The target was a TIGR02301 family protein from an unclassified Devosia.

Target sequence: MAALAVFGFATPVLAIDPPYQRQMERLSEVMGSLYYLAPLCKIGSEDWRLQMSELIELDEPDDDRRQRLAGAFNNGVTAYSRTHKQCTASSREAHSRLTVEAERIARDIHTRYAE

Starting nanobody, numbered sequentially along the chain: QVQLVESGGGLVQAGGSLRLSCAASGSISNVLEAGWYRQAPGKQRELVAAILSVGITKYADSVKGRFTLSRDNAKNTVYLQMNSLKPEDTAVYYCNVLDGREYWGQGTQVTVSS

All structures and changes in binding described here were computed, and none was measured.

## Step 1: Ser29Leu

The Ser29Leu variant was set against the starting design, the initial template, and its predicted binding was inferior. The change replaced a small polar side chain in CDR1 with a hydrophobic one. Neither binder was placed reliably on the target, so contacts offered no explanation.

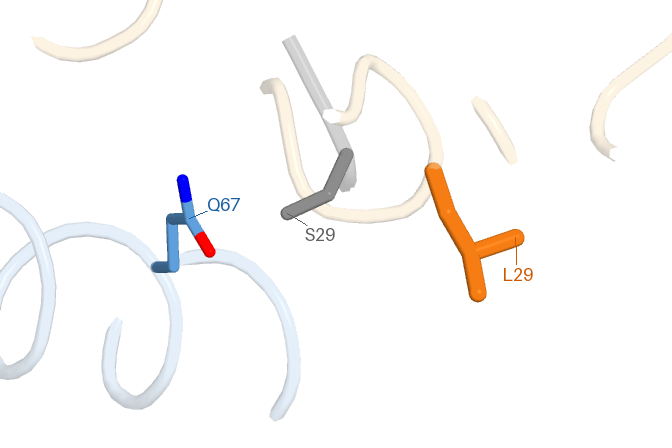
Ser29Leu near target Gln67, with the old side chain in gray, the new one in orange and the target in blue. Only one of the repeated predictions is pictured each time, with dashes for its possible hydrogen bonds; a bond that most other predictions lack is treated as absent in the text.

## Step 2: Asn30Arg + Ser53Leu + Val54Ala + Gly100Arg

With Asn30Arg + Ser53Leu + Val54Ala + Gly100Arg, the nanobody was expected to bind less avidly than the template. The changes added positive charge to CDR1 and CDR3 and reshaped CDR2. The binding mode remained uncertain, and the decline could not be assigned to any one change.

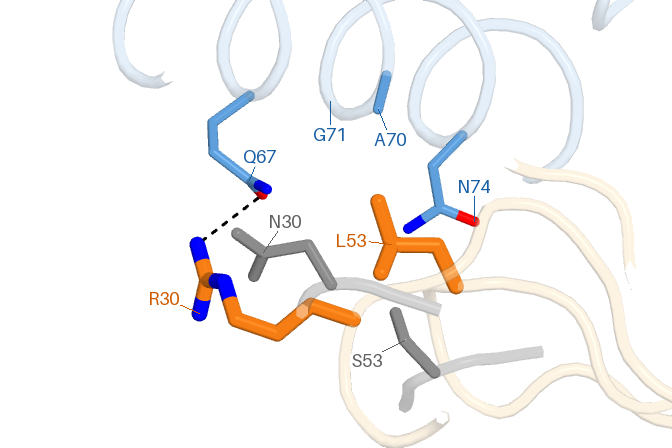
Asn30Arg and Ser53Leu near target Gln67, Ala70, Gly71 and Asn74, with the old binder superposed on the new pose.

## Step 3: Arg101Gln

When Arg101Gln was assessed, the binder underperformed the template in predicted binding. This CDR3 change removed a positive charge while keeping a polar side chain. Without a dependable complex for either binder the cause was unclear, and the starting design remained the template.

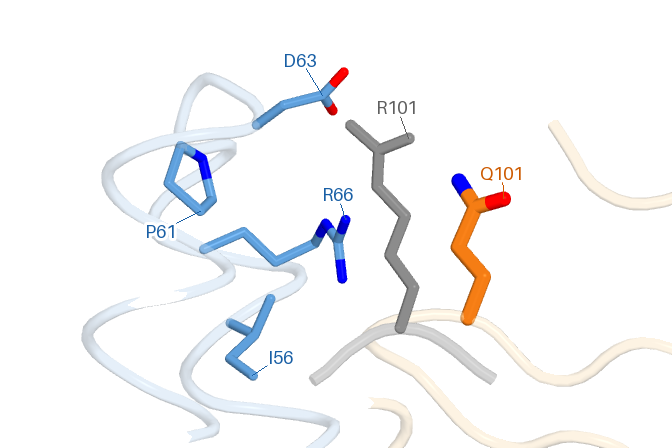
Arg101Gln with target Ile56, Pro61, Asp63 and Arg66.

## Step 4: Asn30Arg + Ile56Tyr + Lys58Arg + Gly100Arg

Asn30Arg + Ile56Tyr + Lys58Arg + Gly100Arg was tried, and modelled binding rose sharply. The variant adopted a well-defined pose and became the template.

In CDR1, Arg30 formed a salt bridge with target Asp63 and both hydrogen-bonded to and packed against target Gln67. It also made a backbone hydrogen bond to target Arg66, despite their like charges. In CDR2, Tyr56 lay against target Tyr35, Tyr36, Val77 and Ser81, while Arg58 hydrogen-bonded to and rested on target Tyr35, near the like-charged target Arg49. In CDR3, Arg100 made a backbone hydrogen bond to target Ser53 and packed against target Ile56.

Asn30Arg and Gly100Arg had not sufficed in step 2, suggesting that the accompanying CDR2 residues mattered, although no change was isolated here.

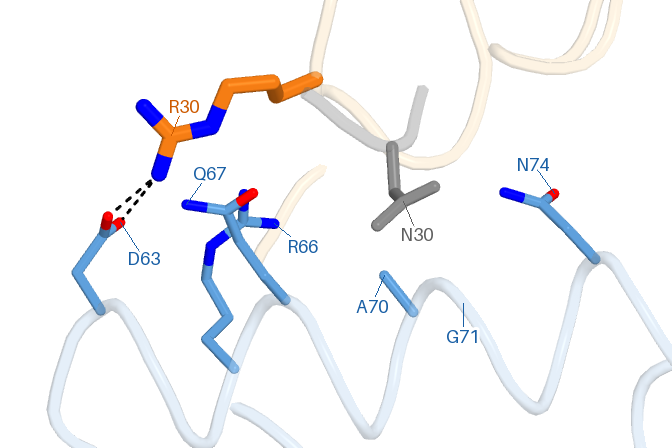
Asn30Arg with target Asp63, Arg66, Gln67, Ala70, Gly71 and Asn74.

## Step 5: Leu52Gly

Predicted affinity for Leu52Gly showed a steep decline from the template. Leu52 in CDR2 had packed against target Tyr35, Phe73 and Val77, whereas glycine only grazed target Asn74. Binder Glu33 gained packing against target Tyr35, but binder Tyr56 lost its packing with target Tyr35 and Tyr36. The leucine probably both covered this hydrophobic patch and supported the nearby binder tyrosine.

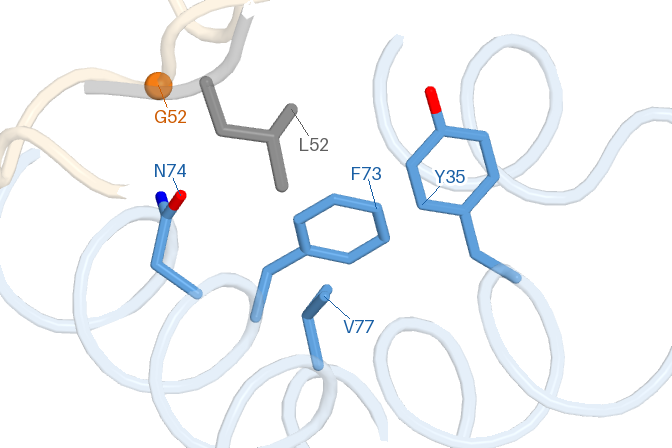
Leu52Gly with target Tyr35, Phe73, Asn74 and Val77.

## Step 6: Asp99Trp

A check of Asp99Trp flagged computed affinity as sharply down. Asp99 in CDR3 had formed a salt bridge with target Arg66 and a backbone hydrogen bond to target Ser53, but the variant could not be positioned reliably. Tryptophan removed the complementary charge and may also have been too bulky.

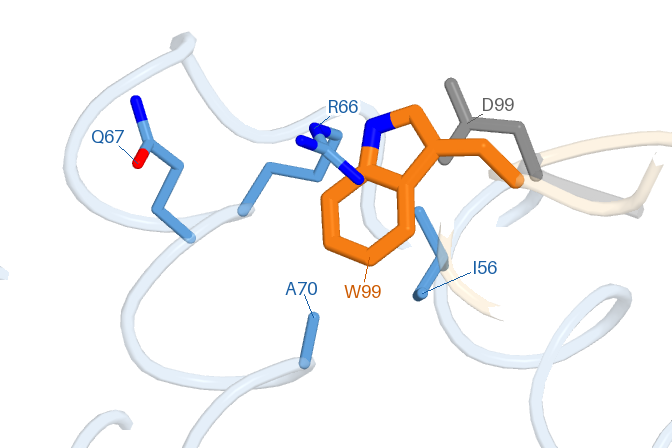
Asp99Trp superposed on the template pose, with target Ile56, Arg66, Gln67 and Ala70.

## Step 7: Arg30His + Leu32Phe + Glu33Leu + Asn96Ser

Set against the template, Arg30His + Leu32Phe + Glu33Leu + Asn96Ser was far inferior in predicted binding. In the template's CDR1, Arg30 had engaged target Asp63, Arg66 and Gln67, Leu32 had packed against target Met52 and Phe73, and Glu33 had hydrogen-bonded to target Tyr35 and paired with target Arg49. Asn96 in CDR3 had only brushed that arginine. The variant had no settled pose, possibly through lost charge pairing, but the individual effects were inseparable.

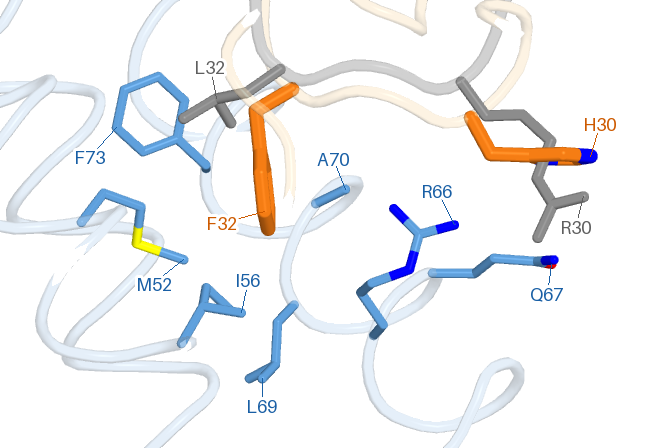
Leu32Phe and Arg30His with target residues including Met52, Arg66, Gln67 and Phe73.

## Step 8: Tyr56Glu

With Tyr56Glu, the nanobody was expected to bind far less avidly. The CDR2 tyrosine had covered target Tyr35, Tyr36, Val77 and Ser81, and with glutamate no reliable complex emerged. A carboxylate is costly to bury and was probably a poor match for this largely aromatic and aliphatic surface.

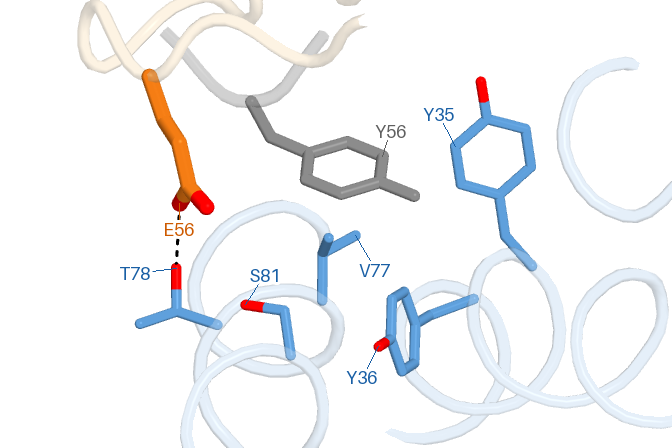
Tyr56Glu with target Tyr35, Tyr36, Val77, Thr78 and Ser81.

## Step 9: Leu98Glu

On assessment, Leu98Glu fell far short of the template in modelled binding. Leu98 in CDR3 had packed against target Arg49 and Ser53, while the variant's placement was uncertain. Although glutamate can pair with arginine, this position seemed to need nonpolar packing more than another negative charge.

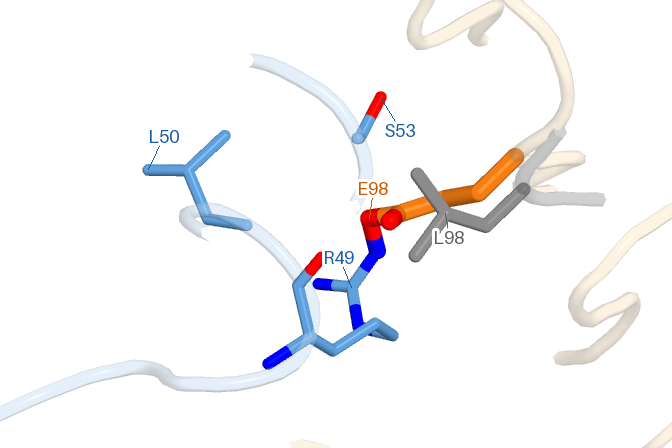
Leu98Glu with target Arg49, Leu50 and Ser53.

## Step 10: Ser53Gln

Ser53Gln was tried, and predicted binding rose, making this variant the template. In CDR2, serine had hydrogen-bonded to target Asn74, whereas glutamine made only glancing contact with target Ala70 and Asn74. Binder Leu32 meanwhile left target Phe73 and gained packing against target Ser53 and Ile56. The local contacts did not explain the gain, though this repacking may have contributed.

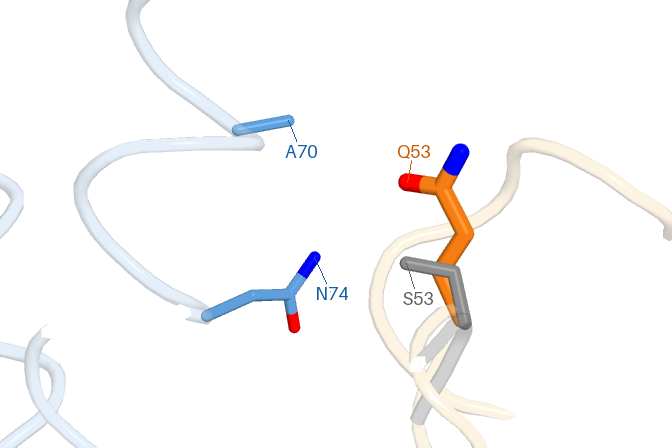
Ser53Gln with target Ala70 and Asn74.

## Step 11: Arg30Glu + Leu32Lys + Glu33Gln + Leu52Phe

Computed affinity for Arg30Glu + Leu32Lys + Glu33Gln + Leu52Phe declined greatly from the template. The changes reversed the charge beside target Arg66 and Gln67 and put lysine where leucine had met target Met52, Ser53, Ile56 and Ala70. They also neutralized a partner of target Arg49 and enlarged the side chain facing target Tyr35, Phe73 and Val77. Any of these could have accounted for the variant's lack of a defined pose.

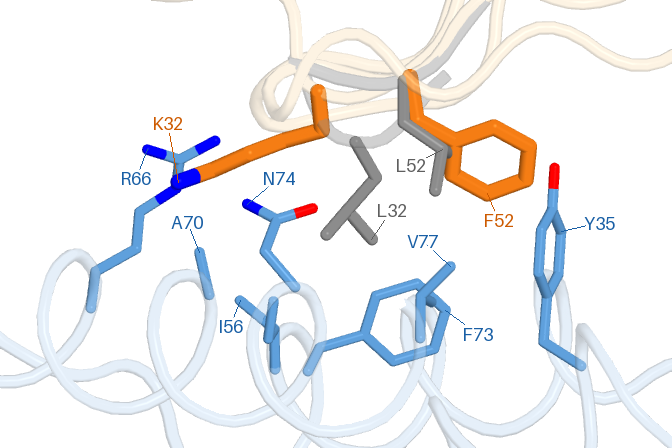
Leu32Lys and Leu52Phe superposed on the template pose, with target residues including Tyr35, Ile56, Ala70, Phe73 and Val77.

## Step 12: Asp99Ser

For Asp99Ser, predicted affinity was marked as far down. Serine could not reproduce the CDR3 aspartate's salt bridge with target Arg66, and the binding mode became uncertain. Because small serine and bulky tryptophan both fared badly, loss of the charge was a likelier common cause than size.

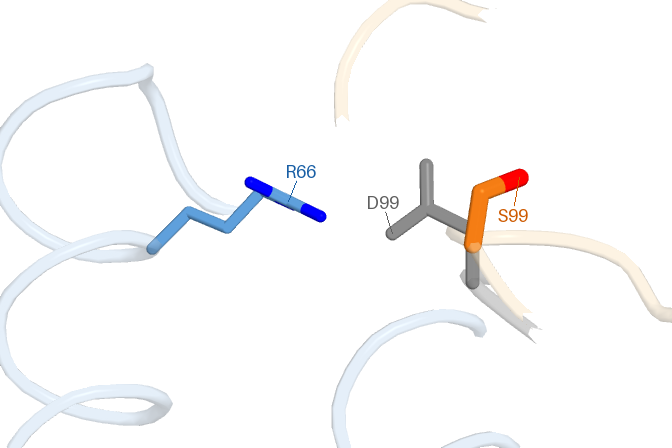
Asp99Ser superposed on the template pose, with target Arg66.

## Step 13: Val54Asn

The Val54Asn variant was compared with the template, and its predicted binding was superior, so it became the new template. Both CDR2 side chains packed against target Asn74. Binder Leu32 returned to target Phe73, leaving target Ser53 and Ile56, and framework Tyr37 gained packing against target Arg49. An amide may have suited the polar neighbour better than valine did, although the shifts elsewhere could also have been responsible.

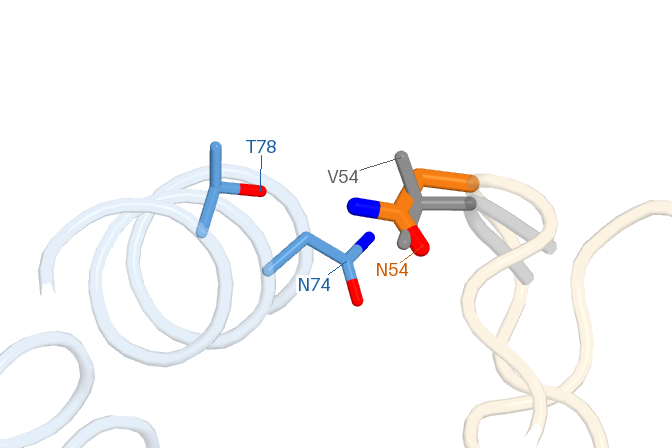
Val54Asn with target Asn74 and Thr78.

## Step 14: Tyr56Gln + Leu98Gln + Asp99Asn + Arg100Leu

With Tyr56Gln + Leu98Gln + Asp99Asn + Arg100Leu, much weaker binding was expected. The changes removed the CDR2 ring facing target Tyr35 and Tyr36 and the CDR3 leucine lying against target Arg49, Leu50 and Ser53. They also eliminated the charges through which binder Asp99 and Arg100 had paired with target Arg66 and Glu57, respectively. No dependable pose remained, and several losses may have combined.

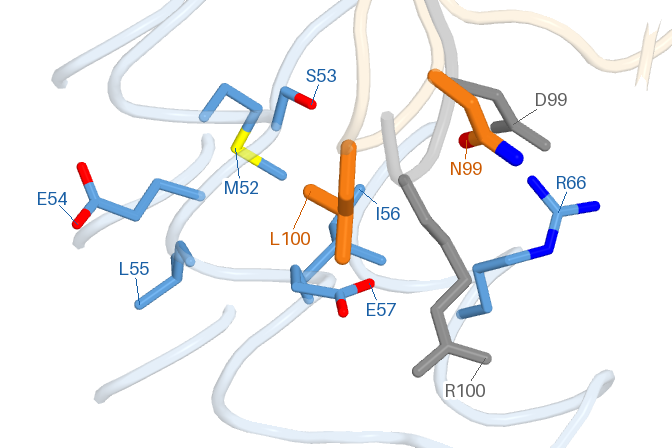
Arg100Leu and Asp99Asn superposed on the template pose, with target residues including Ser53, Ile56, Glu57 and Arg66.

## Step 15: Glu33Met

When Glu33Met was assessed, the binder greatly underperformed the template in computed binding. Glu33 in CDR1 had hydrogen-bonded to and packed against target Tyr35 while forming a salt bridge with target Arg49. The variant could not be placed with confidence. Methionine is also long and flexible, which suggested that the carboxylate was the important feature.

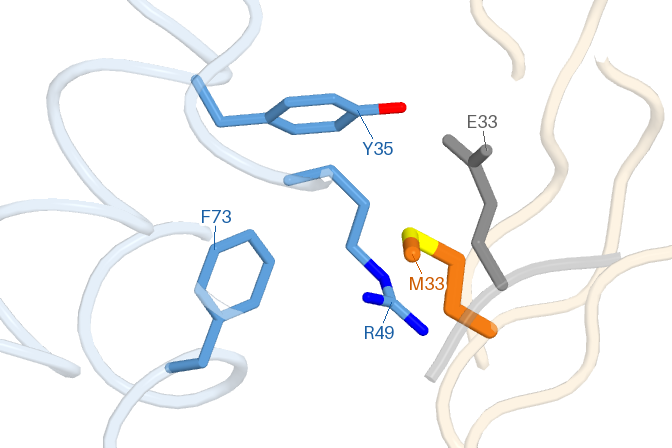
Glu33Met with target Tyr35, Arg49 and Phe73.

## Step 16: Asn54Lys

Asn54Lys was tried, and modelled binding dropped steeply. Lysine kept the CDR2 packing against target Asn74 and added a backbone hydrogen bond to it, so the contacts did not explain the loss. The longer, charged side chain may have been costly to accommodate.

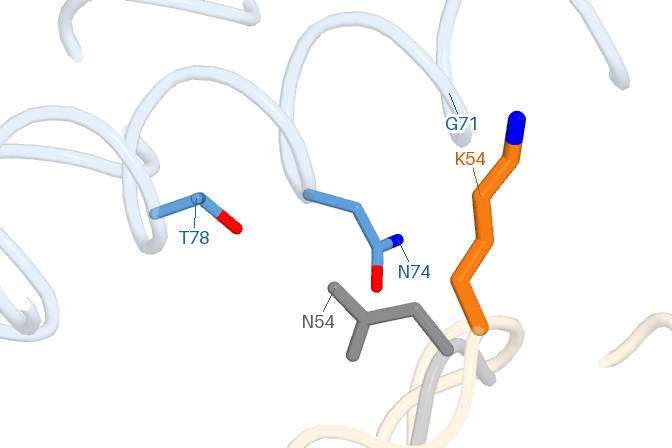
Asn54Lys with target Gly71, Asn74 and Thr78.

## Step 17: Tyr56Ile

Predicted affinity for Tyr56Ile showed a large decline from the template. Tyrosine had spanned target Tyr35, Tyr36, Val77 and Ser81, but isoleucine retained only the valine contact. This CDR2 reversion isolated one change from step 4 and supported its importance in this template. Hydrophobicity apparently could not replace the reach of the ring.

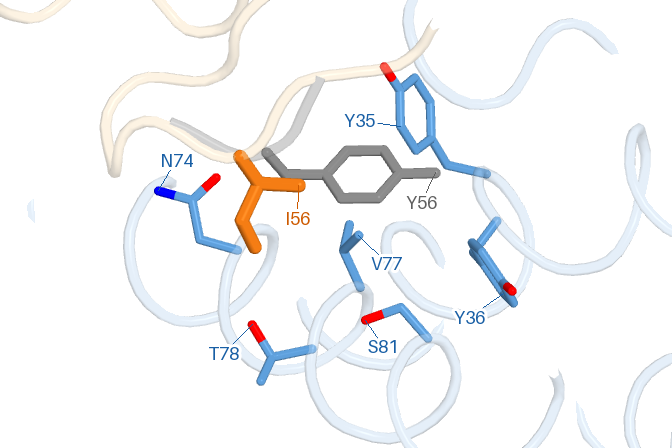
Tyr56Ile with target Tyr35, Tyr36, Asn74, Val77, Thr78 and Ser81.

## Step 18: Leu32Glu + Ala50Gly + Leu52Val + Glu102Arg

A check of Leu32Glu + Ala50Gly + Leu52Val + Glu102Arg put computed affinity sharply down. In CDR1, a charge replaced the leucine facing target Met52 and Phe73. CDR2 was trimmed at Ala50, which had skimmed target Tyr35, and at Leu52, which had covered target Tyr35, Phe73 and Val77. In CDR3, Glu102, a salt-bridge partner of target Arg49, became positive. Poorer packing and repulsion were both plausible reasons why the pose became uncertain.

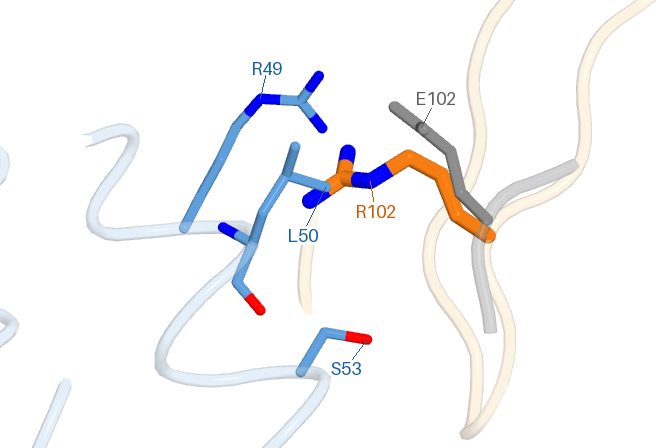
Glu102Arg superposed on the template pose, with target Arg49, Leu50 and Ser53.

## Step 19: Tyr56Val

The Tyr56Val variant was set against the template, and its predicted binding was far inferior. The broad CDR2 contact with target Tyr35, Tyr36, Val77 and Ser81 gave way to a light touch on target Thr78. Binder Leu52 and Leu98 also lost packing with target Phe73 and Leu50, respectively. Binder Leu32 gained packing with target Ala70, and binder Arg58 no longer sat near the like-charged target Arg49, but these shifts did not compensate. Valine was probably too short to span the patch.

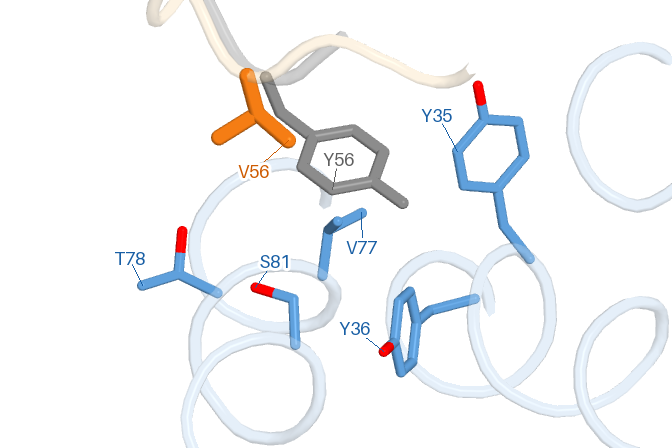
Tyr56Val with target Tyr35, Tyr36, Val77, Thr78 and Ser81.

## Final design and target preferences

The best design came from step 13 and carried Asn30Arg + Ser53Gln + Val54Asn + Ile56Tyr + Lys58Arg + Gly100Arg. Its predicted binding far exceeded that of the starting nanobody, with a confidently modelled interface on a mostly helical target surface.

Final sequence: QVQLVESGGGLVQAGGSLRLSCAASGSISRVLEAGWYRQAPGKQRELVAAILQNGYTRYADSVKGRFTLSRDNAKNTVYLQMNSLKPEDTAVYYCNVLDRREYWGQGTQVTVSS

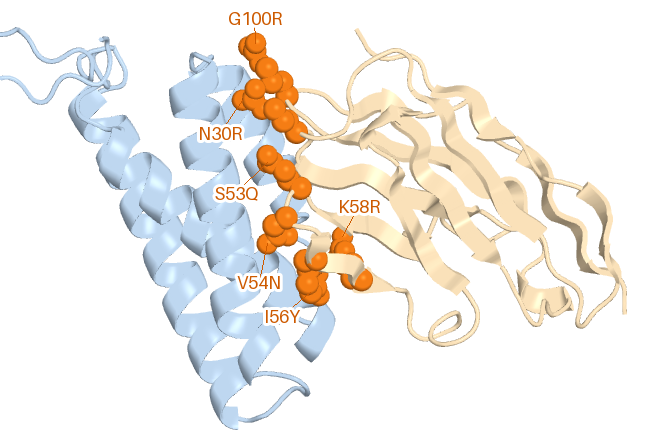
The final complex, with the target in pale blue, the binder in pale orange and side chains differing from the start as orange spheres.

The predictions favored broad coverage of the patch around target Tyr35, Tyr36, Phe73 and Val77, supplied by an aromatic tyrosine at binder position 56 and leucine at 52. They also favored leucine at binder position 98, against target Arg49, Leu50 and Ser53, and carboxylates at binder positions 33 and 99, paired with target Arg49 and Arg66, respectively. Single changes supported each of these preferences, as well as neutral amides at binder positions 53 and 54. In the final complex, these amide residues hydrogen-bonded to target Gln67 and packed against target Asn74, respectively.

Support was less direct for residues changed only in combination. Binder Leu32 packed against target Met52 and Phe73, binder Arg58 engaged target Tyr35, and binder Arg100 and Glu102 paired with target Glu57 and Arg49, respectively. Binder Arg30 ultimately retained only its proximity to the like-charged target Arg66, leaving its value uncertain.

The changes to avoid, according to the predictions, were removing the side chain at binder position 52, replacing the ring at 56 with a smaller aliphatic group, neutralizing 33 or 99, and introducing glutamate at 56 or 98 or lysine at 54.